Interviewer: The target is 8-oxo-dGTP diphosphatase from Lachnospiraceae: MEMVEVINKERVPVGRIVERDTQLNNGEYHLIVHAWIKDYKSNYLISRRAENKSFGGMWECTGGGVIFGETSIEAAVRETKEEVGLLLKPENGRFLTSYFFEDIHAICDVWLFHQEVELNNLVLQENETSSVKLVSLDVLIDMYNNGEFLSFYDFAKLLRLTDF

The starting minibinder is: MALTPAEAAKANFAAKGVDPNDLRRRVVKASGGKNLFPEDPSGFEFKPSTRRVLRRVFRAANLDEEDIEHFAALLRDALSEHYRR

Predicted complex (target, then binder):
Amino acid sequence: MEMVEVINKERVPVGRIVERDTQLNNGEYHLIVHAWIKDYKSNYLISRRAENKSFGGMWECTGGGVIFGETSIEAAVRETKEEVGLLLKPENGRFLTSYFFEDIHAICDVWLFHQEVELNNLVLQENETSSVKLVSLDVLIDMYNNGEFLSFYDFAKLLRLTDF
Amino acid sequence: MALTPAEAAKANFAAKGVDPNDLRRRVVKASGGKNLFPEDPSGFEFKPSTRRVLRRVFRAANLDEEDIEHFAALLRDALSEHYRR
């Protein structure tokens, strides 16, 4: 069973290490990550949610929970390997920002990795990801405007800052 | 045990013959493609302008405030599924 470390809003451990899905108290959080992956043609790797999931068939960035004993960048690397079979190099990673998702007791670290992506070499996790593709930011914004991309923050504003 | 909020929401929309993906597409289109959440990273809650769009879109589909809460439960579930992995 995966164990997670409980932290406060200042990211300080509170001394509780609990099973995933343990009900947390007000002011307690788990750490999660989103990993944006940009190739050398400035295309972003996105993945399609399996049909049986909430909003199945919609597209999203990769992500997942931070388990006890790893840093958020280590979790981004592990989750990407598990979900789509891509080996991210930590040295290619850049921290962008964090978001608080109070309703689910999560602090979300958003990472950007800039490295080569070869779609034909990827291995998708059954029951989680049905497809992957590489798209430009303009195409991604069009997908969002057509309601096909799932987002919980202004990814377009965030990612445009990384073009420099 | 009772249904989770997400399971209840899925059952609710299924019973009404409503596809939540279609509702989300309508909400995003009605918002002019703008982000549905606050610009400041301070919490998961809809902007006031998003709430107005949700009410308009849901009312046009013969849905009410309780259905908006079901829709929000599906969004929380989608975000939490990243956490649960």
């Amino acid at each position: 069973m995966e164990m997670v470390e409980v932290i406060n809003k200042e990211r300080v451990p509170v001394g509780r290490i609990v099973e995933r899905d343990t009900q947390l108290n007000n002011g307690e959080y788990h750490l999660i990550v989103h990993a944006w992956i940009k190739d050398y043609k400035s295309n972003y790797l996105i993945s399609r949610r399996a049909e049986n999931k909430s909003f199945g068939g919609m597209w999203e960035c990769t992500g997942g929970g931070v388990i006890f004993g790893e840093t958020s960048i280590e979790a981004a690397v592990r989750e990407t390997k598990e979900e789509v079979g891509l080996l991210l190099k930590p040295e290619n990673g850049r921290f962008l920002t964090s978001y608080f998702f109070e309703d689910i007791h999560a602090i979300c670290d958003v990472w950007l990795f800039h490295q080569e992506v070869e779609l034909n070499n990827l291995v998708l996790q059954e029951n989680e990801t049905s497809s992957v593709k590489l798209v430009s930011l303009d195409v991604l914004i069009d997908m969002y405007n057509n309601g096909e991309f799932l987002s919980f923050y202004d990814f377009a504003k965030l990612l445009r800052l990384t073009d420099f | 045990m009772a249904l989770t909020p997400a399971e209840a929401a899925k059952a609710n929309f299924a019973a009404k013959g409503v596809d939540p993906n279609d509702l989300r597409r309508r909400v995003v289109k009605a918002s002019g493609g703008k982000n549905l959440f606050p610009e400041d990273p301070s919490g998961f809650e809809f902007k006031p302008s998003t709430r107005r769009v949700l009410r308009r879109v849901f009312r046009a589909a013969n849905l009410d405030e309780e259905d908006i809460e079901h829709f929000a439960a599906l969004l929380r579930d989608a975000l939490s599924e990243h956490y649960r992995r």

Designer: All structures and binding effects here are computed best guesses, not measurements.

Interviewer: The first variant changes binder asparagine 21 to glutamine, glutamate 39 to tyrosine and proline 41 to asparagine. On the target, Asn21 touches Phe55 and Met58 and hydrogen-bonds to Gly56's backbone, Glu39 grazes Lys157, and Pro41 meets Tyr99. Is binding tightened or loosened?

Designer: Greatly loosened, by the look of the prediction. Tyr39 and Asn41 form new hydrogen bonds, but Gln21 keeps only the target's Met58. Its longer side chain may fit poorly, though any of these mutations could be responsible.

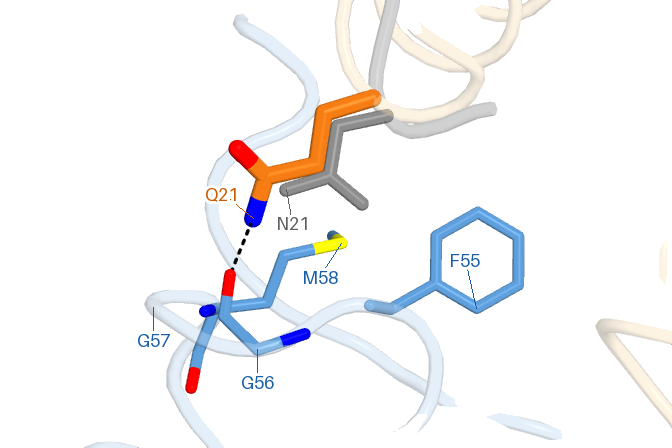
Asparagine 21 (gray) to glutamine (orange), beside target Phe55, Gly56 and Met58 (blue). Dashes in these pictures mark polar contacts in a single prediction; some don't hold up in repeat predictions, and the text doesn't count them.

Interviewer: Binder loop residue Asn35 contacts target Tyr153 and Asp154, while Leu36 brushes target Tyr144. True or false: changing asparagine 35 and leucine 36 to phenylalanine would outperform the starting template.

Designer: False, they are predicted to tie. The pose shifts, Phe35's backbone bonds to target Tyr144, and Phe36 covers target Tyr144 and Phe152 through Asp154. Losses elsewhere may cancel the added aromatic contact.

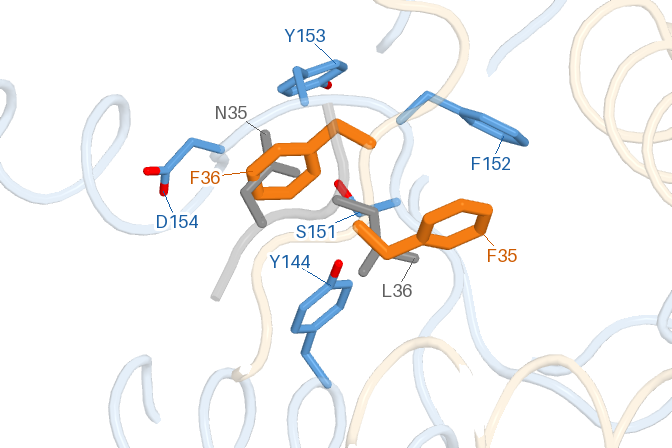
Asparagine 35 and leucine 36 to phenylalanine, near target Tyr144, Phe152 and Tyr153.

Interviewer: Binder Arg76, on helix 4, touches target Ile104 and salt-bridges to Asp103. Is arginine 76 to lysine, with asparagine 21 to histidine beside target Phe55, a gain or a loss?

Designer: A large predicted loss. His21 keeps asparagine's partners, and Lys76 keeps the bridge but leaves Ile104. Some contacts change elsewhere, yet nothing clearly explains so large a drop.

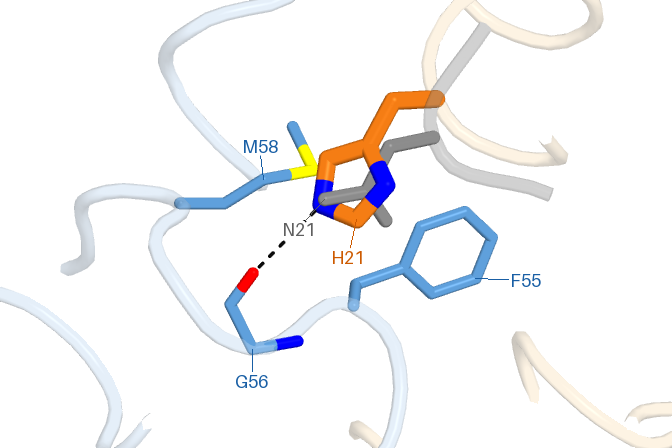
Asparagine 21 to histidine, with target Phe55, Gly56 and Met58.

Interviewer: Binder Leu75 lies against target Phe55 and Phe152, and Glu81 pairs with target Arg49 and Lys53. What is the impact of leucine 75 to asparagine plus glutamate 81 to leucine?

Designer: Predicted binding strength decreases. Asn75 loses Phe152, and Leu81 trades its salt bridges for contact with target Gly63. Both plausibly mismatch their surroundings: a polar group among aromatic rings, and a hydrocarbon beside positive charges.

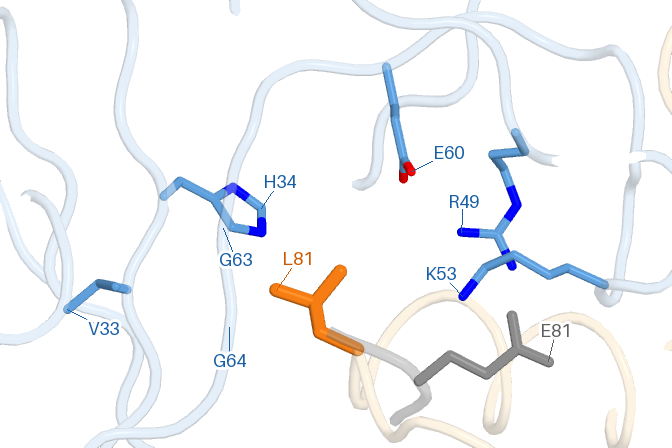
Glutamate 81 to leucine, near target Arg49, Lys53 and Gly63.

Interviewer: Binder Arg24, on helix 2, touches target Phe55, Met58 and Leu150 and bonds to nearby backbone. Leu36 skims target Tyr144, and Phe37 meets target Phe152. Do arginine 24 to tyrosine, leucine 36 to phenylalanine and phenylalanine 37 to proline make the binder stickier?

Designer: Yes, stickier as modelled, and this becomes the template. Tyr24 keeps those hydrophobic partners and hydrogen-bonds to the target backbone at Phe149 and Ser151. Phe36's backbone bonds to target Tyr144, and Pro37 nestles against target Tyr144, Ser151 and Phe152. A ring with a polar tip probably suits that greasy patch edged with backbone, but the credit can't be divided.

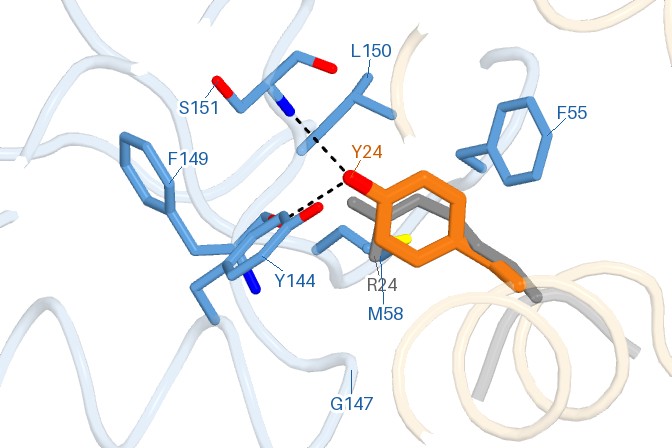
Arginine 24 to tyrosine, among target Phe55, Met58, Phe149, Leu150 and Ser151.

Interviewer: Binder Tyr24 and Leu74 both touch target Phe55. How do tyrosine 24 to alanine and leucine 74 to isoleucine alter the interaction?

Designer: The computed interaction is sharply diminished. Ile74 still meets Phe55, whereas Ala24 hardly reaches it and loses tyrosine's other contacts. Removing the ring likely leaves the patch uncovered.

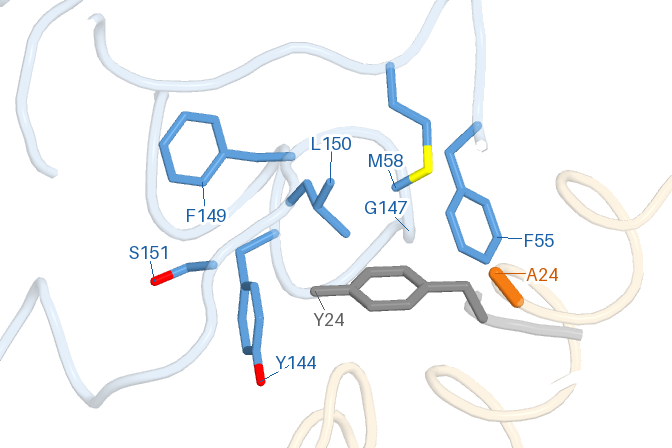
Tyrosine 24 to alanine, with target Phe55, Met58 and Leu150.

Interviewer: Binder Arg76 bridges to target Asp103, and Glu81 to target Arg49 and Lys53. With arginine 76 to histidine and glutamate 81 to glutamine, does binding tighten or loosen?

Designer: It loosens, going by the prediction. His76 still touches Asp103 and Gln81 hydrogen-bonds to Arg49, but their salt bridges are gone. That suggests complementary charge matters beyond simple contact.

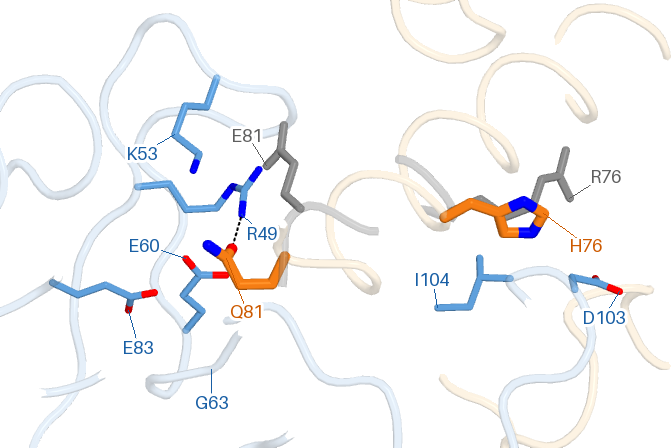
Arginine 76 to histidine and glutamate 81 to glutamine, near target Asp103, Arg49 and Lys53.

Interviewer: Next come asparagine 21 to alanine, phenylalanine 36 to leucine and proline 37 to valine. Binder Asn21 bonds to target Gly56, and the loop pair engages target Tyr144. True or false: this would outperform the template.

Designer: False, it is expected to underperform badly. On the target, Ala21 retains only Met58, Val37 retains only Phe152, and Leu36 scarcely reaches Tyr144. Thinning the contacts of helix and loop together may explain it.

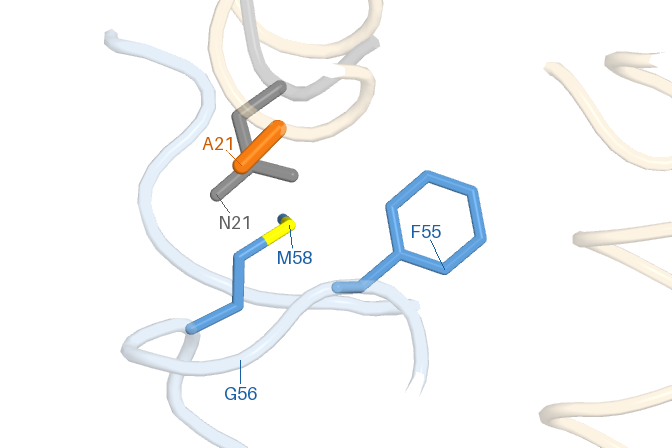
Asparagine 21 to alanine, beside target Phe55, Gly56 and Met58.

Interviewer: Binder Arg25 rests on target Asn146 and Gly147, and Pro41 now on target Phe100. Would you call arginine 25 to lysine with proline 41 to alanine a gain or a loss?

Designer: Seemingly neither; the prediction is a wash. Lys25 keeps those neighbors and hydrogen-bonds to Asn146, while Ala41 has no lasting contact. Lysine apparently stands in for arginine, and the proline may contribute little.

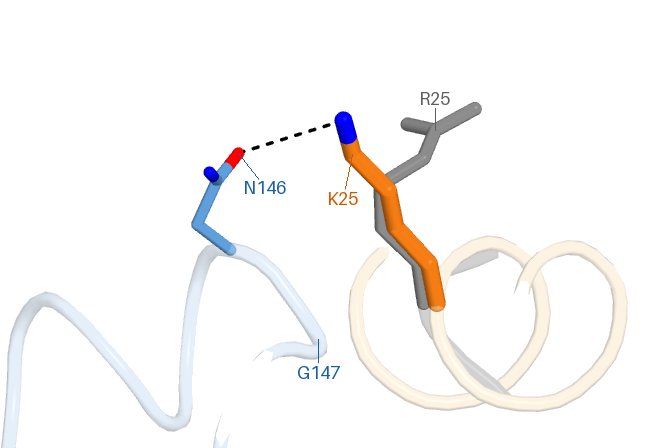
Arginine 25 to lysine, with target Asn146 and Gly147.

Interviewer: Binder Val28 touches target Tyr144 and Asn145, and Leu79 sits among target Phe101, Ile104 and Phe152. What impact do valine 28 to tyrosine and leucine 79 to isoleucine have?

Designer: Modelled binding strength falls steeply. Both keep their partners, and Tyr28 adds a hydrogen bond to Asn145, but binder Tyr24 loses its bonds to the target backbone. Extra bulk or altered branching may disturb the fit.

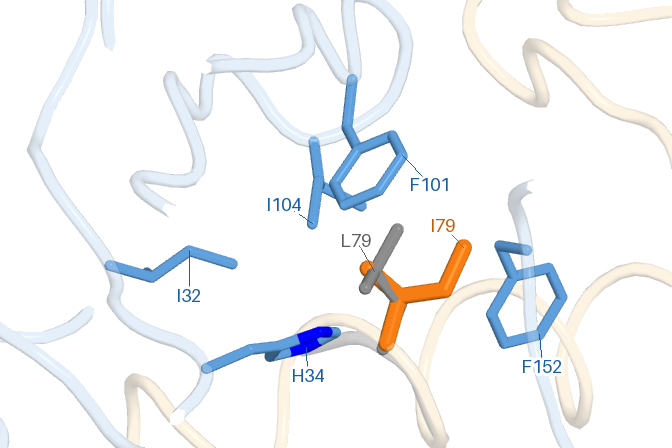
Leucine 79 to isoleucine, among target Phe101, Ile104 and Phe152.

Interviewer: Binder Phe71 and Leu74 contact target Phe55, and Arg84 bridges to target Asp21. Is the binder stickier with phenylalanine 71 to methionine, leucine 74 to valine and arginine 84 to tryptophan?

Designer: No, far less sticky in the prediction. Trp84 loses the bridge and only skims the target. Met71 and Val74 still reach Phe55, though perhaps less snugly than the larger originals.

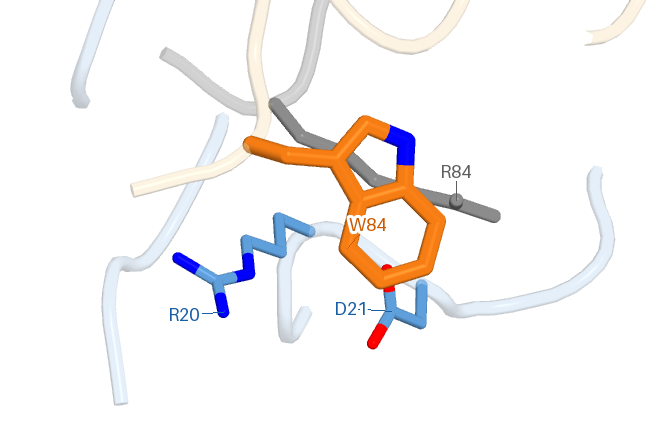
Arginine 84 to tryptophan, near target Arg20 and Asp21.

Interviewer: In the binder's loop, Pro38 grazes target Phe152 and Ser42 touches target Glu102. How do proline 38 to glycine and serine 42 to proline change the interaction?

Designer: They leave the predicted interaction essentially unaltered. Gly38 makes only glancing contact, and Pro42 none that persists. These positions seem to bear little load in this template.

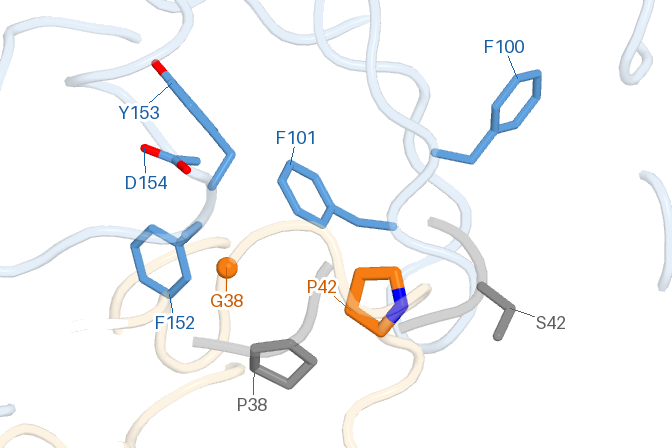
Proline 38 to glycine and serine 42 to proline, near target Phe100, Phe101 and Phe152, with the old binder overlaid on the new pose.

Interviewer: Binder Asn35 now lacks a steady partner, and Ser80 just brushes target Ile104. With asparagine 35 to phenylalanine and serine 80 to alanine, is binding tightened or loosened?

Designer: Tightened, as predicted, so both join the template. Ala80 settles against Ile104, and Phe35 bonds through its backbone to target Tyr144. Binder Tyr24 and Phe36 now lean on that tyrosine too, and Lys34 bridges to target Asp154. Alanine suits a helix and a hydrophobic neighbor, while Phe35 may reseat the loop; either could be responsible.

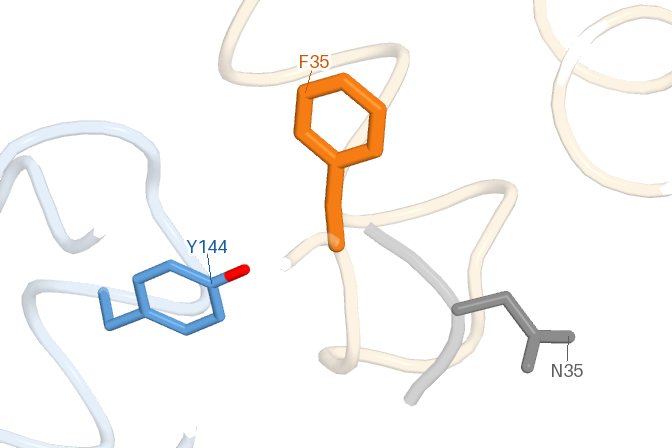
Asparagine 35 to phenylalanine, beside target Tyr144, with the old binder overlaid on the new pose.

Interviewer: Binder Lys10 now engages target Asn52 and Ser54, Asn21 still bonds to target Gly56, and Glu39 meets target Tyr99, Tyr153 and Asp154. True or false: lysine 10 to leucine, asparagine 21 to alanine and glutamate 39 to aspartate would beat the template.

Designer: False, the variant is predicted to underperform. Leu10 merely grazes Ser54, Ala21 again keeps only target Met58, and Asp39 disengages. The shorter side chains probably cannot reach the old partners.

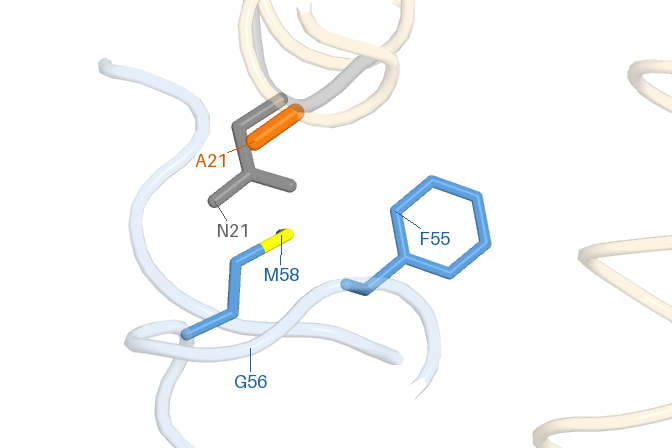
Asparagine 21 to alanine, with target Phe55, Gly56 and Met58.

Interviewer: At the binder's tail, Arg84's backbone bonds to target Arg20, and Arg85 lightly touches target Arg20 and Glu128. Is arginine 84 to tyrosine with arginine 85 to leucine a gain or a loss?

Designer: Neither, as computed. Tyr84 lies against target Asp21 and Leu85 against target Arg20, so the tail's positive side chains appear dispensable here.

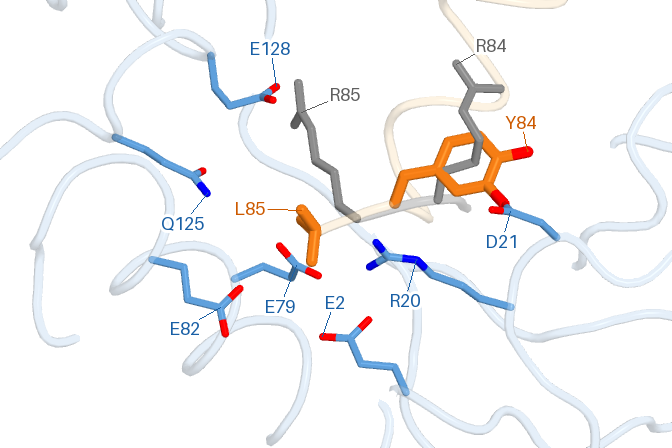
Arginine 84 to tyrosine and arginine 85 to leucine, near target Arg20, Asp21 and Glu128.

Interviewer: Which design comes out best overall?

Designer: The template carrying arginine 24 to tyrosine, asparagine 35 and leucine 36 to phenylalanine, phenylalanine 37 to proline, and serine 80 to alanine. It is predicted to bind far better than the start, with a confidently modelled interface.

Its sequence is: MALTPAEAAKANFAAKGVDPNDLYRRVVKASGGKFFPPEDPSGFEFKPSTRRVLRRVFRAANLDEEDIEHFAALLRDALAEHYRR

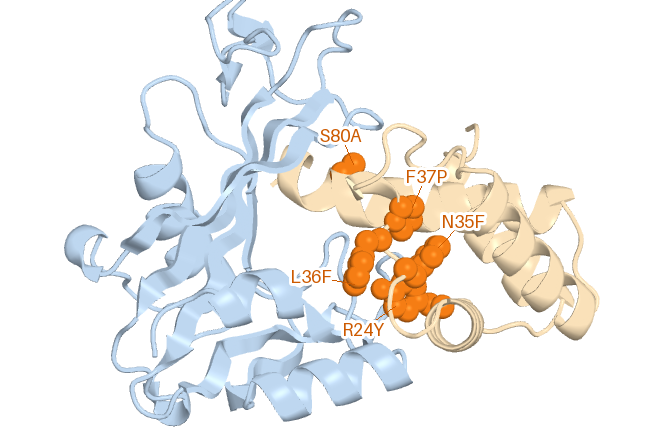
The final complex, with the target pale blue, the binder pale orange and mutated side chains as orange spheres.

Interviewer: So what does this target want from a binder?

Designer: The predictions favor covering two hydrophobic regions, although grouped mutations make each residue's role an inference. Around target Phe55, they favor binder Tyr24, with its ring and hydrogen-bonding tip, the compact amide of Asn21, and nonpolar Phe71, Leu74 and Leu75. Across target Tyr144, Phe152 and Ile104, they favor a binder loop of Phe35, Phe36 and Pro37, alongside aliphatic Val28, Leu79 and Ala80. They also favor matched charges: binder Arg76 facing target Asp103, and binder Glu81 facing target Arg49 and Lys53.

Binder positions 25, 38, 41 and 42 appear more forgiving, as does the tail in the final template. The predictions argue against replacing Asn21, shrinking Tyr24, neutralizing Glu81, or assuming that a similar side chain is a safe swap along helix 4's contact face.